# Shaping a minibinder against ribosomal protein bL25

A single tyrosine, lying on a strand, is the only aromatic residue in this site on large ribosomal subunit protein bL25 from a Bacteroidota bacterium. Around it are short helices, neighbouring strands and a charged loop. Our binder has 80 residues in two helices. All the structures and shifts in binding here come from computation, not measurement.

Target: MKTILLKGLERESVGTASAKLTREAGMVPCVLYGGETQVNFAVYSDDFKNLIYTPNTYLVKLEVGDKAFKAVVQDVQFHPVNDTIVHVDFLEVKEDKPVTLSVPTVVTGNSPGVRAGGRLAVKLKKVRIKGMLKDLPDVIEVDISNVELGKSIKVEDIVVKDIELLHAPNVAILSVEATRATRQAANDAAAAAGK

Starting binder: SLKEELERLQREYHRRLTRLFREYIRELERRRERRRRRGGGGEEDEEEERRFRRLKRRYRRMQRKYRRIMRLLQRVEAAE

Modelled complex:
């Protein structure tokens, strides 16, 4: 699992008024929970650029004061008008407890269906997975080398070790779909043969 | 090494920025409370404004220094 370092400034007070003043000071109020103590802190808004405005999923090494924590982003509050980050919840993770998170789907190989003119449609851009921290991959790789026109790869087709995929087994991760052009070519071929 | 020195500076400035940030938030809270009580006296209010402006400048300057150290550290780590 890829890790990103995030540094925060511990807050003394909490609540709506304190959060507003924290934002006026150029920081985003945050909370860490799920461990022994709740930690209230603030993070400079630009530090979220590589953590939140990205398709990647990271394990966060969170440093607040002299303490360090491993965490995942649990919830992000965005401003409804300008889409800036208003608040972030972090869930503390431990090496002896399973973690649930979503990781991106990465396509590998070349589909014979796509070479035949089909369109690759990725239905599940991120996959929810559960497992121990040491077992979690950065991405779910999906090899499309054997995916022909009209075929798909489902959750049950993915081979994983020591982790659980949290989707129904029949959910499609991706498919190679017929296009108007491929249907027209098939129709033209059938008409020629039907004589 | 440059990386080790930057990490040391980052930790030092992180502590100093945390203390200054907390002081700045406490001052903002005090200012909000004074405005709710219909203000204060004349010259004492002016002294409070000068102290606030100094504190705000100190906070912003420290924030910029810390951010600069963080950017330099990112570049050094990316080069490795």
């Amino acid at each position: 699992m890829k890790t990103i370092l995030l540094k925060g400034l511990e807050r003394e007070s909490v609540g709506t008024a304190s959060a507003k003043l924290t934002r006026e000071a150029g920081m985003v109020p945050c909370v860490l929970y799920g461990g022994e103590t709740q930690v209230n802190f603030a993070v400079y808004s630009d530090d979220f650029k590589n953590l939140i405005y990205t398709p990647n999923t990271y394990l966060v090494k969170l440093e607040v004061g002299d303490k360090a924590f491993k965490a995942v982003v649990q919830d992000v509050q965005f401003h409804p008008v300008n889409d800036t980050i208003v608040h972030v919840d972090f869930l503390e993770v431990k090496e002896d407890k399973p973690v649930t998170l979503s990781v991106p789907t990465v396509v590998t190989g070349n589909s014979p269906g796509v070479r035949a003119g089909g369109r690759l449609a990725v239905k599940l851009k991120k996959v929810r997975i559960k497992g121990m921290l040491k077992d979690l991959p950065d991405v779910i790789e999906v090899d499309i080398s054997n995916v022909e026109l009209g075929k798909s790869i489902k959750v049950e087709d993915i081979v994983v070790k020591d982790i659980e995929l949290l989707h129904a087994p029949n959910v499609a991760i991706l498919s190679v779909e017929a296009t108007r052009a491929t249907r027209q070519a098939a129709n033209d071929a059938a008409a020629a043969a039907g004589k | 090494s440059l990386k080790e020195e930057l990490e040391r500076l980052q930790r030092e400035y992180h502590r100093r920025l945390t203390r200054l940030f907390r002081e700045y938030i406490r001052e903002l809270e005090r200012r909000r409370e004074r405005r709710r009580r219909r203000g204060g006296g004349g010259e004492e209010d002016e002294e409070e404004e000068r102290r606030f402006r100094r504190l705000k400048r100190r906070y912003r300057r420290m924030q910029r220094k810390y951010r600069r150290i963080m950017r330099l550290l990112q570049r050094v780590e990316a080069a490795e």

Changes always refer to the binder, and each round is compared with the best design so far, the parent sequence.

## Round 1

On the first helix, H14 hydrogen-bonds to the target's G8 backbone, F21 nestles among its L9, R11, T22, M27 and A42, and Y24 rests on its A25. Are H14Y, F21D and Y24V bad news for binding?

Yes, predicted binding suffers badly, and no reliable bound arrangement emerges. Putting charged aspartate into a largely greasy pocket is the likeliest cause, though three changes share the blame.

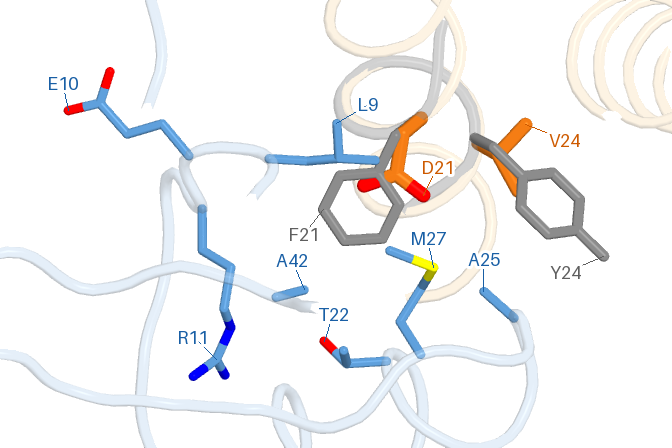
F21D and Y24V, overlaid on the earlier design's pose, with old side chains gray, new ones orange and target residues including L9, A25 and M27 blue. The close-ups each come from a single predicted structure, whose polar contacts are dashed; only those that persist from model to model count as bonds in the text.

## Round 2

L17 lies against the target's L9, and Q63, on the second helix, against its tyrosine, Y44. How do L17W and Q63F alter the interaction?

It is greatly diminished in the prediction, and the binder's placement becomes uncertain. One or both rings may be too bulky for the space.

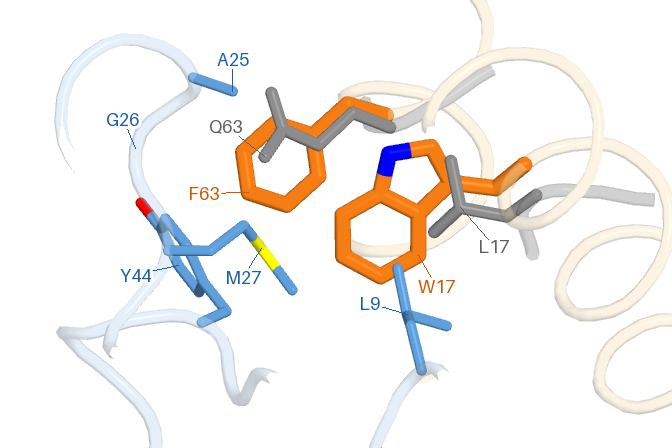
Q63F and L17W with the target's L9, M27 and Y44.

## Round 3

Q10 touches and hydrogen-bonds to the target's K7, while R22 leans on its E12. Gain, loss or no change from Q10L and R22Q?

A predicted gain, and this becomes the parent sequence. L10 keeps the contact with K7, plausibly along the lysine's hydrocarbon stem. Q22 still touches E12 and adds a hydrogen bond to the target's E10 backbone. Elsewhere, the binder's Y66 reaches K7 and its R60 loses its backbone hydrogen bonds to the target. Either change could be responsible for the gain.

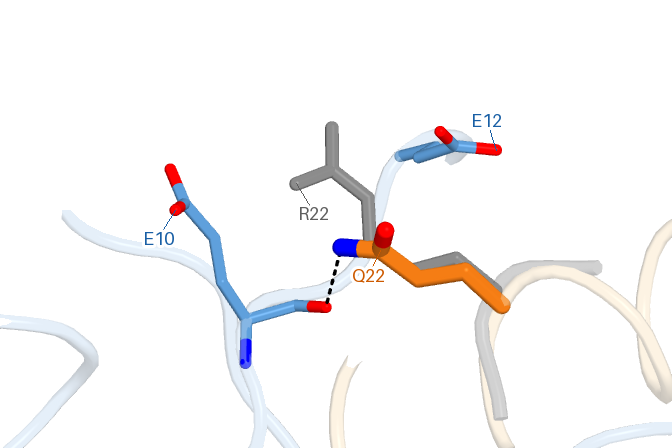
R22Q with the target's E10 and E12.

## Round 4

L10 touches the target's K7, R26 forms a salt bridge with its E12, and R67 both contacts its Y44 and pairs with its D47. Would L10F, R26K and R67H be a step backward?

Yes, predicted binding worsens. F10 and K26 preserve their contacts, while H67 stays on Y44 but trades the salt bridge for a hydrogen bond. That weaker pairing might matter, but it is not tested alone.

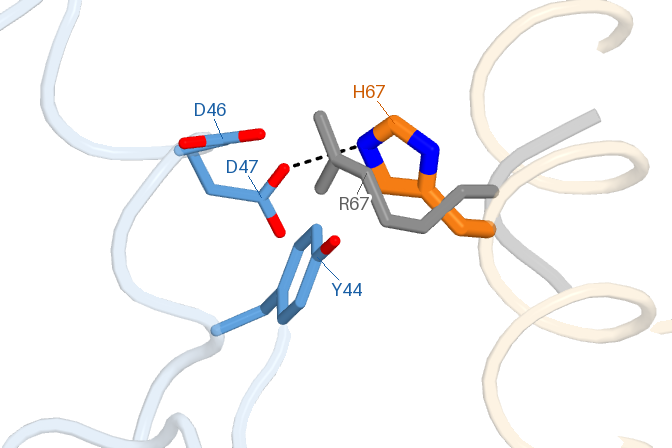
R67H with the target's Y44, D46 and D47.

## Round 5

H14 hydrogen-bonds to the target's G8 backbone and now touches its V64; Y24 rests on its A25. Do H14F and Y24F make a weaker binder?

Yes, weaker as modelled. F24 keeps its contact, and F14 spreads over the target's K7, G8 and L9. Phenylalanine's side chain cannot hydrogen-bond to G8, which may contribute, although the hydroxyl lost from position 24 could count too.

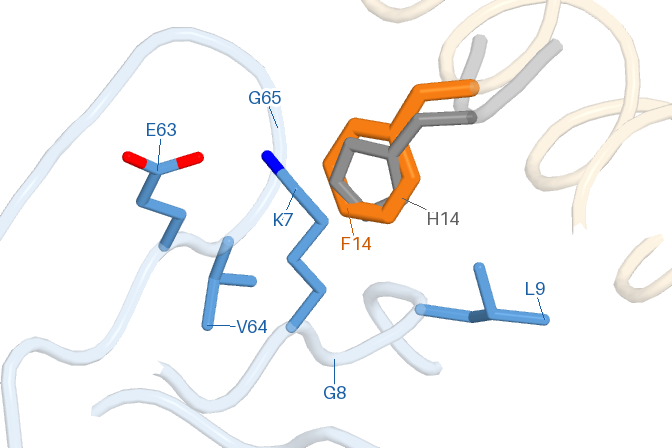
H14F with the target's K7, G8, L9 and V64.

## Round 6

Q63 sits against the target's Y44, whereas R19 and R68 have no lasting contact with the target. Would R19P, Q63L and R68A be a gain or a loss?

A computed gain, and all three enter the parent sequence. L63 lies on Y44, and a nonpolar side chain plausibly suits that ring. The binder's Y66 gains a hydrogen bond to the target's D47 as R67 loses its salt bridge there, so that bridge looks dispensable. H14 shifts onto the target's K7 and E63. P19 and A68 stay off the target, and since proline usually strains a helix, its presence is no general recommendation.

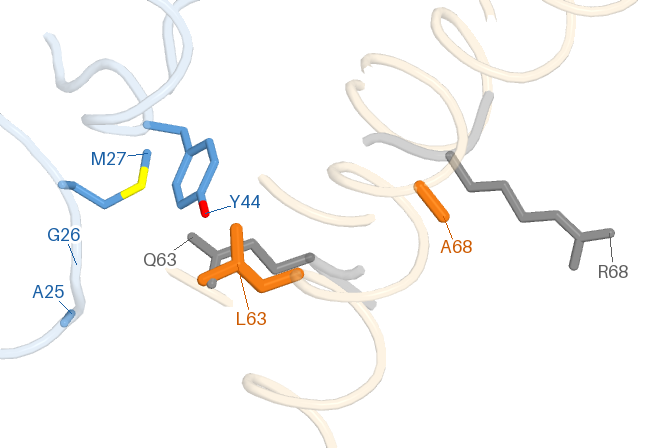
Q63L and R68A, with the target's A25, M27 and Y44.

## Round 7

H14 now touches the target's K7 and E63 and retains its bond to the G8 backbone. E77 makes no regular contact. Are H14Y and E77Q bad news?

Yes, binding is expected to suffer. Yet Y14 covers more of the target and hydrogen-bonds to the backbone at G8, E63 and G65. The contacts do not explain the loss.

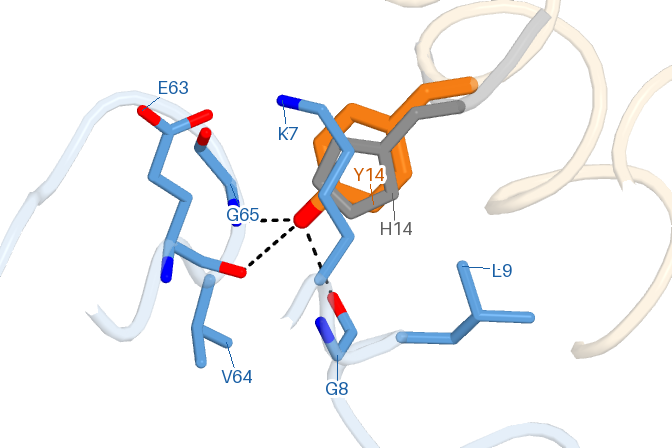
H14Y with the target's G8, E63 and G65.

## Round 8

Take H14Y, at the target's G8, with R16E and Q74E. R16 is clear of the target, and Q74 only grazes its N50. How does the interaction respond?

The modelled interaction is diminished. Y14 bonds to the target's G8 and G65 backbones, E16 stays clear, and E74 brushes its K49 and N50. Added negative charge might be unhelpful, but the tyrosine is also a suspect.

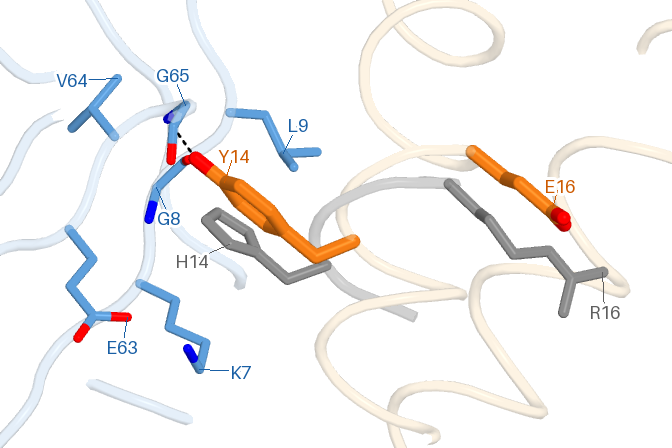
H14Y and R16E, with the target's G8, V64 and G65.

## Round 9

Here H14Y comes with R51E and M70K. H14 holds the target's G8 backbone, R51 has no steady partner, and M70 just brushes its D47. Gain, loss or no change?

A predicted loss. Y14 bonds to the target's G8, E63 and G65 backbones, and K70 forms a salt bridge with D47. Even an attractive new charge pair does not guarantee a better design.

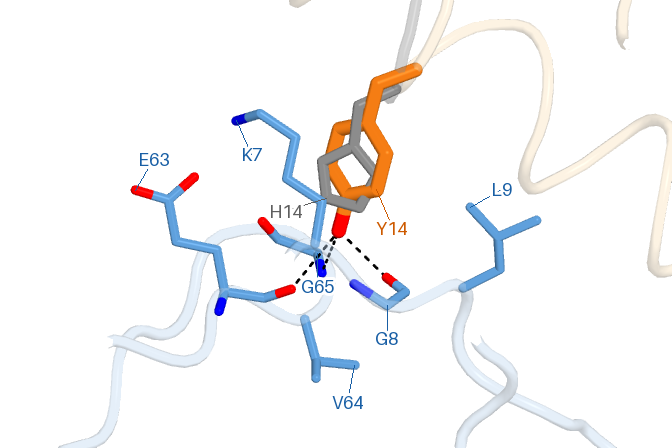
H14Y with the target's K7, G8, E63 and G65.

## Round 10

M62 has no stable contact with the target, while H14 sits by its K7, G8 and E63. Would H14Y with M62Q be a step backward?

Yes, computed binding worsens. Q62 makes no lasting contact, and Y14 repeats its bonds to the target's G8, E63 and G65. With different companions giving the same result, suspicion gathers on the tyrosine.

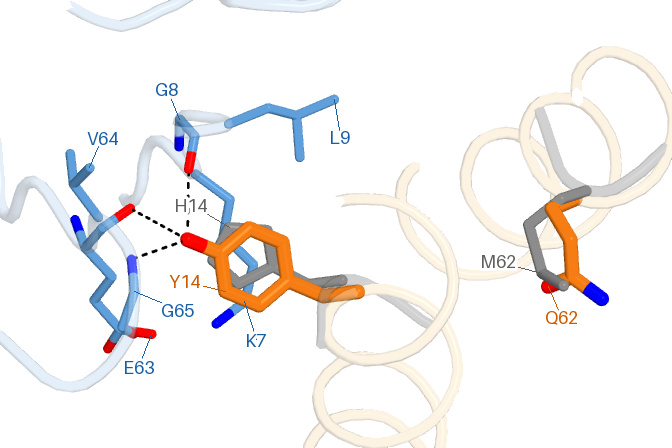
H14Y and M62Q, with the target's G8, E63 and G65.

## Round 11

Neither E5 nor R60 engages the target in the parent sequence, and H14 bonds to its G8. Do E5M, H14Y and R60Q weaken the binder?

Yes, it is predicted to be weaker. M5 and Q60 remain uninvolved, while Y14 stretches across the target's K7 to L9, V64 and G65. Perhaps the larger ring fits only at some cost the contacts do not reveal.

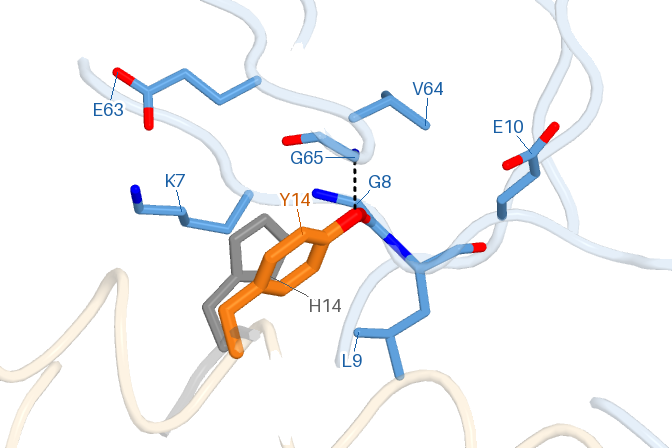
H14Y with the target's K7, L9, V64 and G65.

## Round 12

R53 makes no consistent contact, and H14 meets the target's K7, G8 and E63. Would H14Y with R53Q be a gain or a loss?

A modelled loss. Q53 stays off the target, and Y14 covers its K7 to L9, hydrogen-bonding only to G8. Tyrosine keeps the bond that phenylalanine loses, so that bond alone seems insufficient; histidine's compactness may matter too.

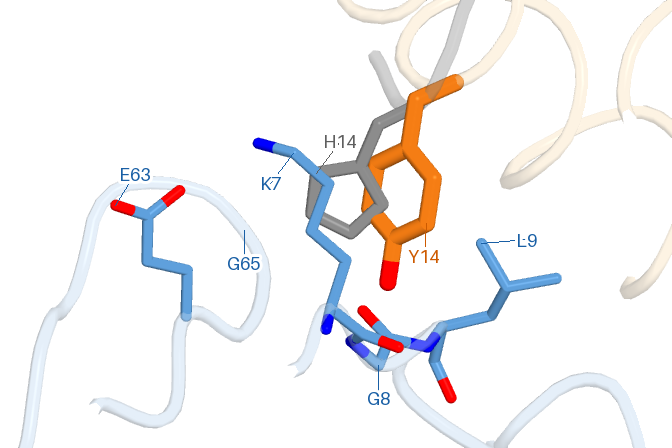
H14Y with the target's K7, G8 and L9.

## Round 13

L10 touches the target's K7, F21 fills the pocket around its L9, T22 and M27, and M70 grazes its D47. Are L10M, F21Y and M70I bad news?

Yes, predicted binding suffers greatly. M10 and I70 both touch K7, while Y21 keeps the pocket contacts and adds a hydrogen bond to T22. The pocket may resent a polar group, which would fit the aspartate result, though neither change is isolated.

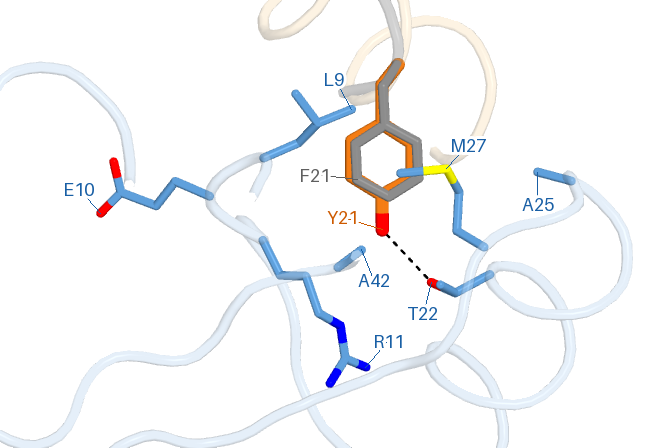
F21Y with the target's L9, T22, M27 and A42.

## Round 14

E29 hydrogen-bonds to the target's S13 and leans on its L21, R32 skims its A17, and Y59 lies on its A25, bonding to that backbone. What do E29G, R32Y and Y59N do to the interaction?

It is sharply diminished in the model. G29 scarcely reaches L21, Y32 and N59 hold nothing steadily, and the binder's Y66 loses its bond to the target's D47. Removing anchors from both helices probably explains this, and glycine may also loosen the first helix.

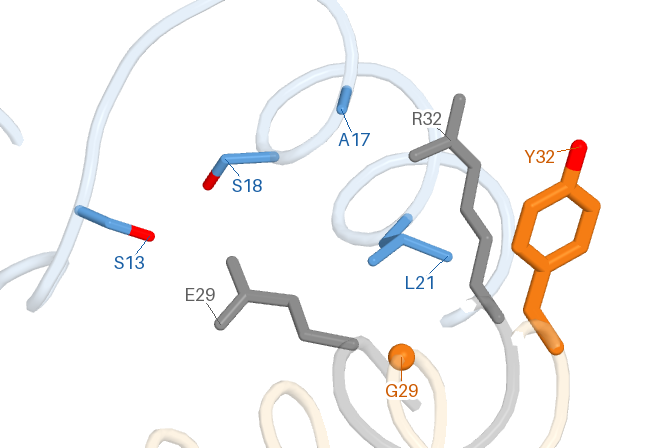
E29G and R32Y with the target's S13, A17 and L21.

## Round 15

H14 bonds to the target's G8, R26 pairs with its E12, and R67 touches and hydrogen-bonds to its Y44. Gain, loss or no change from H14Y, R26H and R67W?

A large predicted loss. Y14 bonds to the target's G8 and G65, H26 trades the salt bridge for a hydrogen bond, and W67 touches its Y44 and D46 without hydrogen-bonding. The binder's F21 also loses the target's R11, T22 and A42, suggesting that the changes partly unseat it.

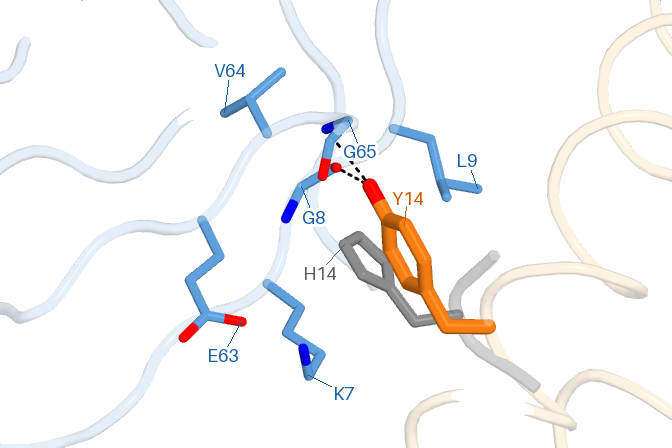
H14Y with the target's G8, L9 and G65.

## What this target wants

The best design comes from round 6 and carries Q10L, R19P, R22Q, Q63L and R68A. Its predicted binding is far better than the starting binder's, and its interface is modelled with confidence.

Final binder: SLKEELERLLREYHRRLTPLFQEYIRELERRRERRRRRGGGGEEDEEEERRFRRLKRRYRRMLRKYRAIMRLLQRVEAAE

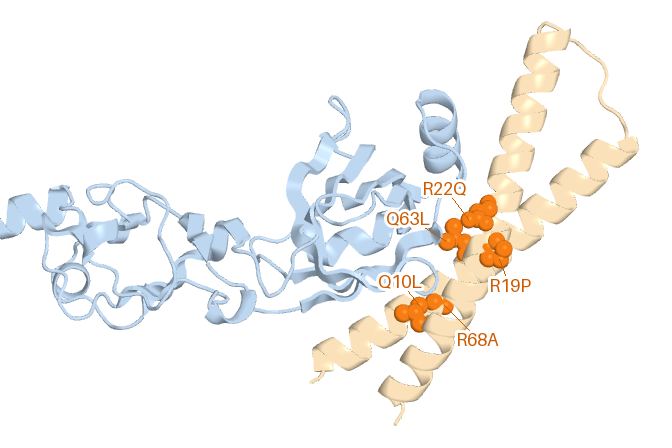
The final complex, with the target pale blue, the binder pale orange and side chains that differ from the start as orange spheres.

On the first helix, the predictions favor a nonpolar core: F21 in the pocket, L10 and L17 on the target's K7 and L9, I25 and L28 on its L21, and Y24 on its A25. Polar side chains border this core, with compact H14 at the target's G8 backbone, Q22 at its E10 backbone, R26 at its E12 and E29 at its S13. On the second helix, they favor Y59 at the target's A25, and L63, Y66 and R67 around its Y44, with Y66 also bonding to its D47.

Because changes always come in groups, individual preferences remain inferences. The predictions argue against polar groups at binder position 21, larger rings at 14, paired aromatics at 17 and 63, replacing arginines 26 and 67 together, and stripping the side chains at 29 and 59. Extra contacts alone are a poor guide to predicted binding here.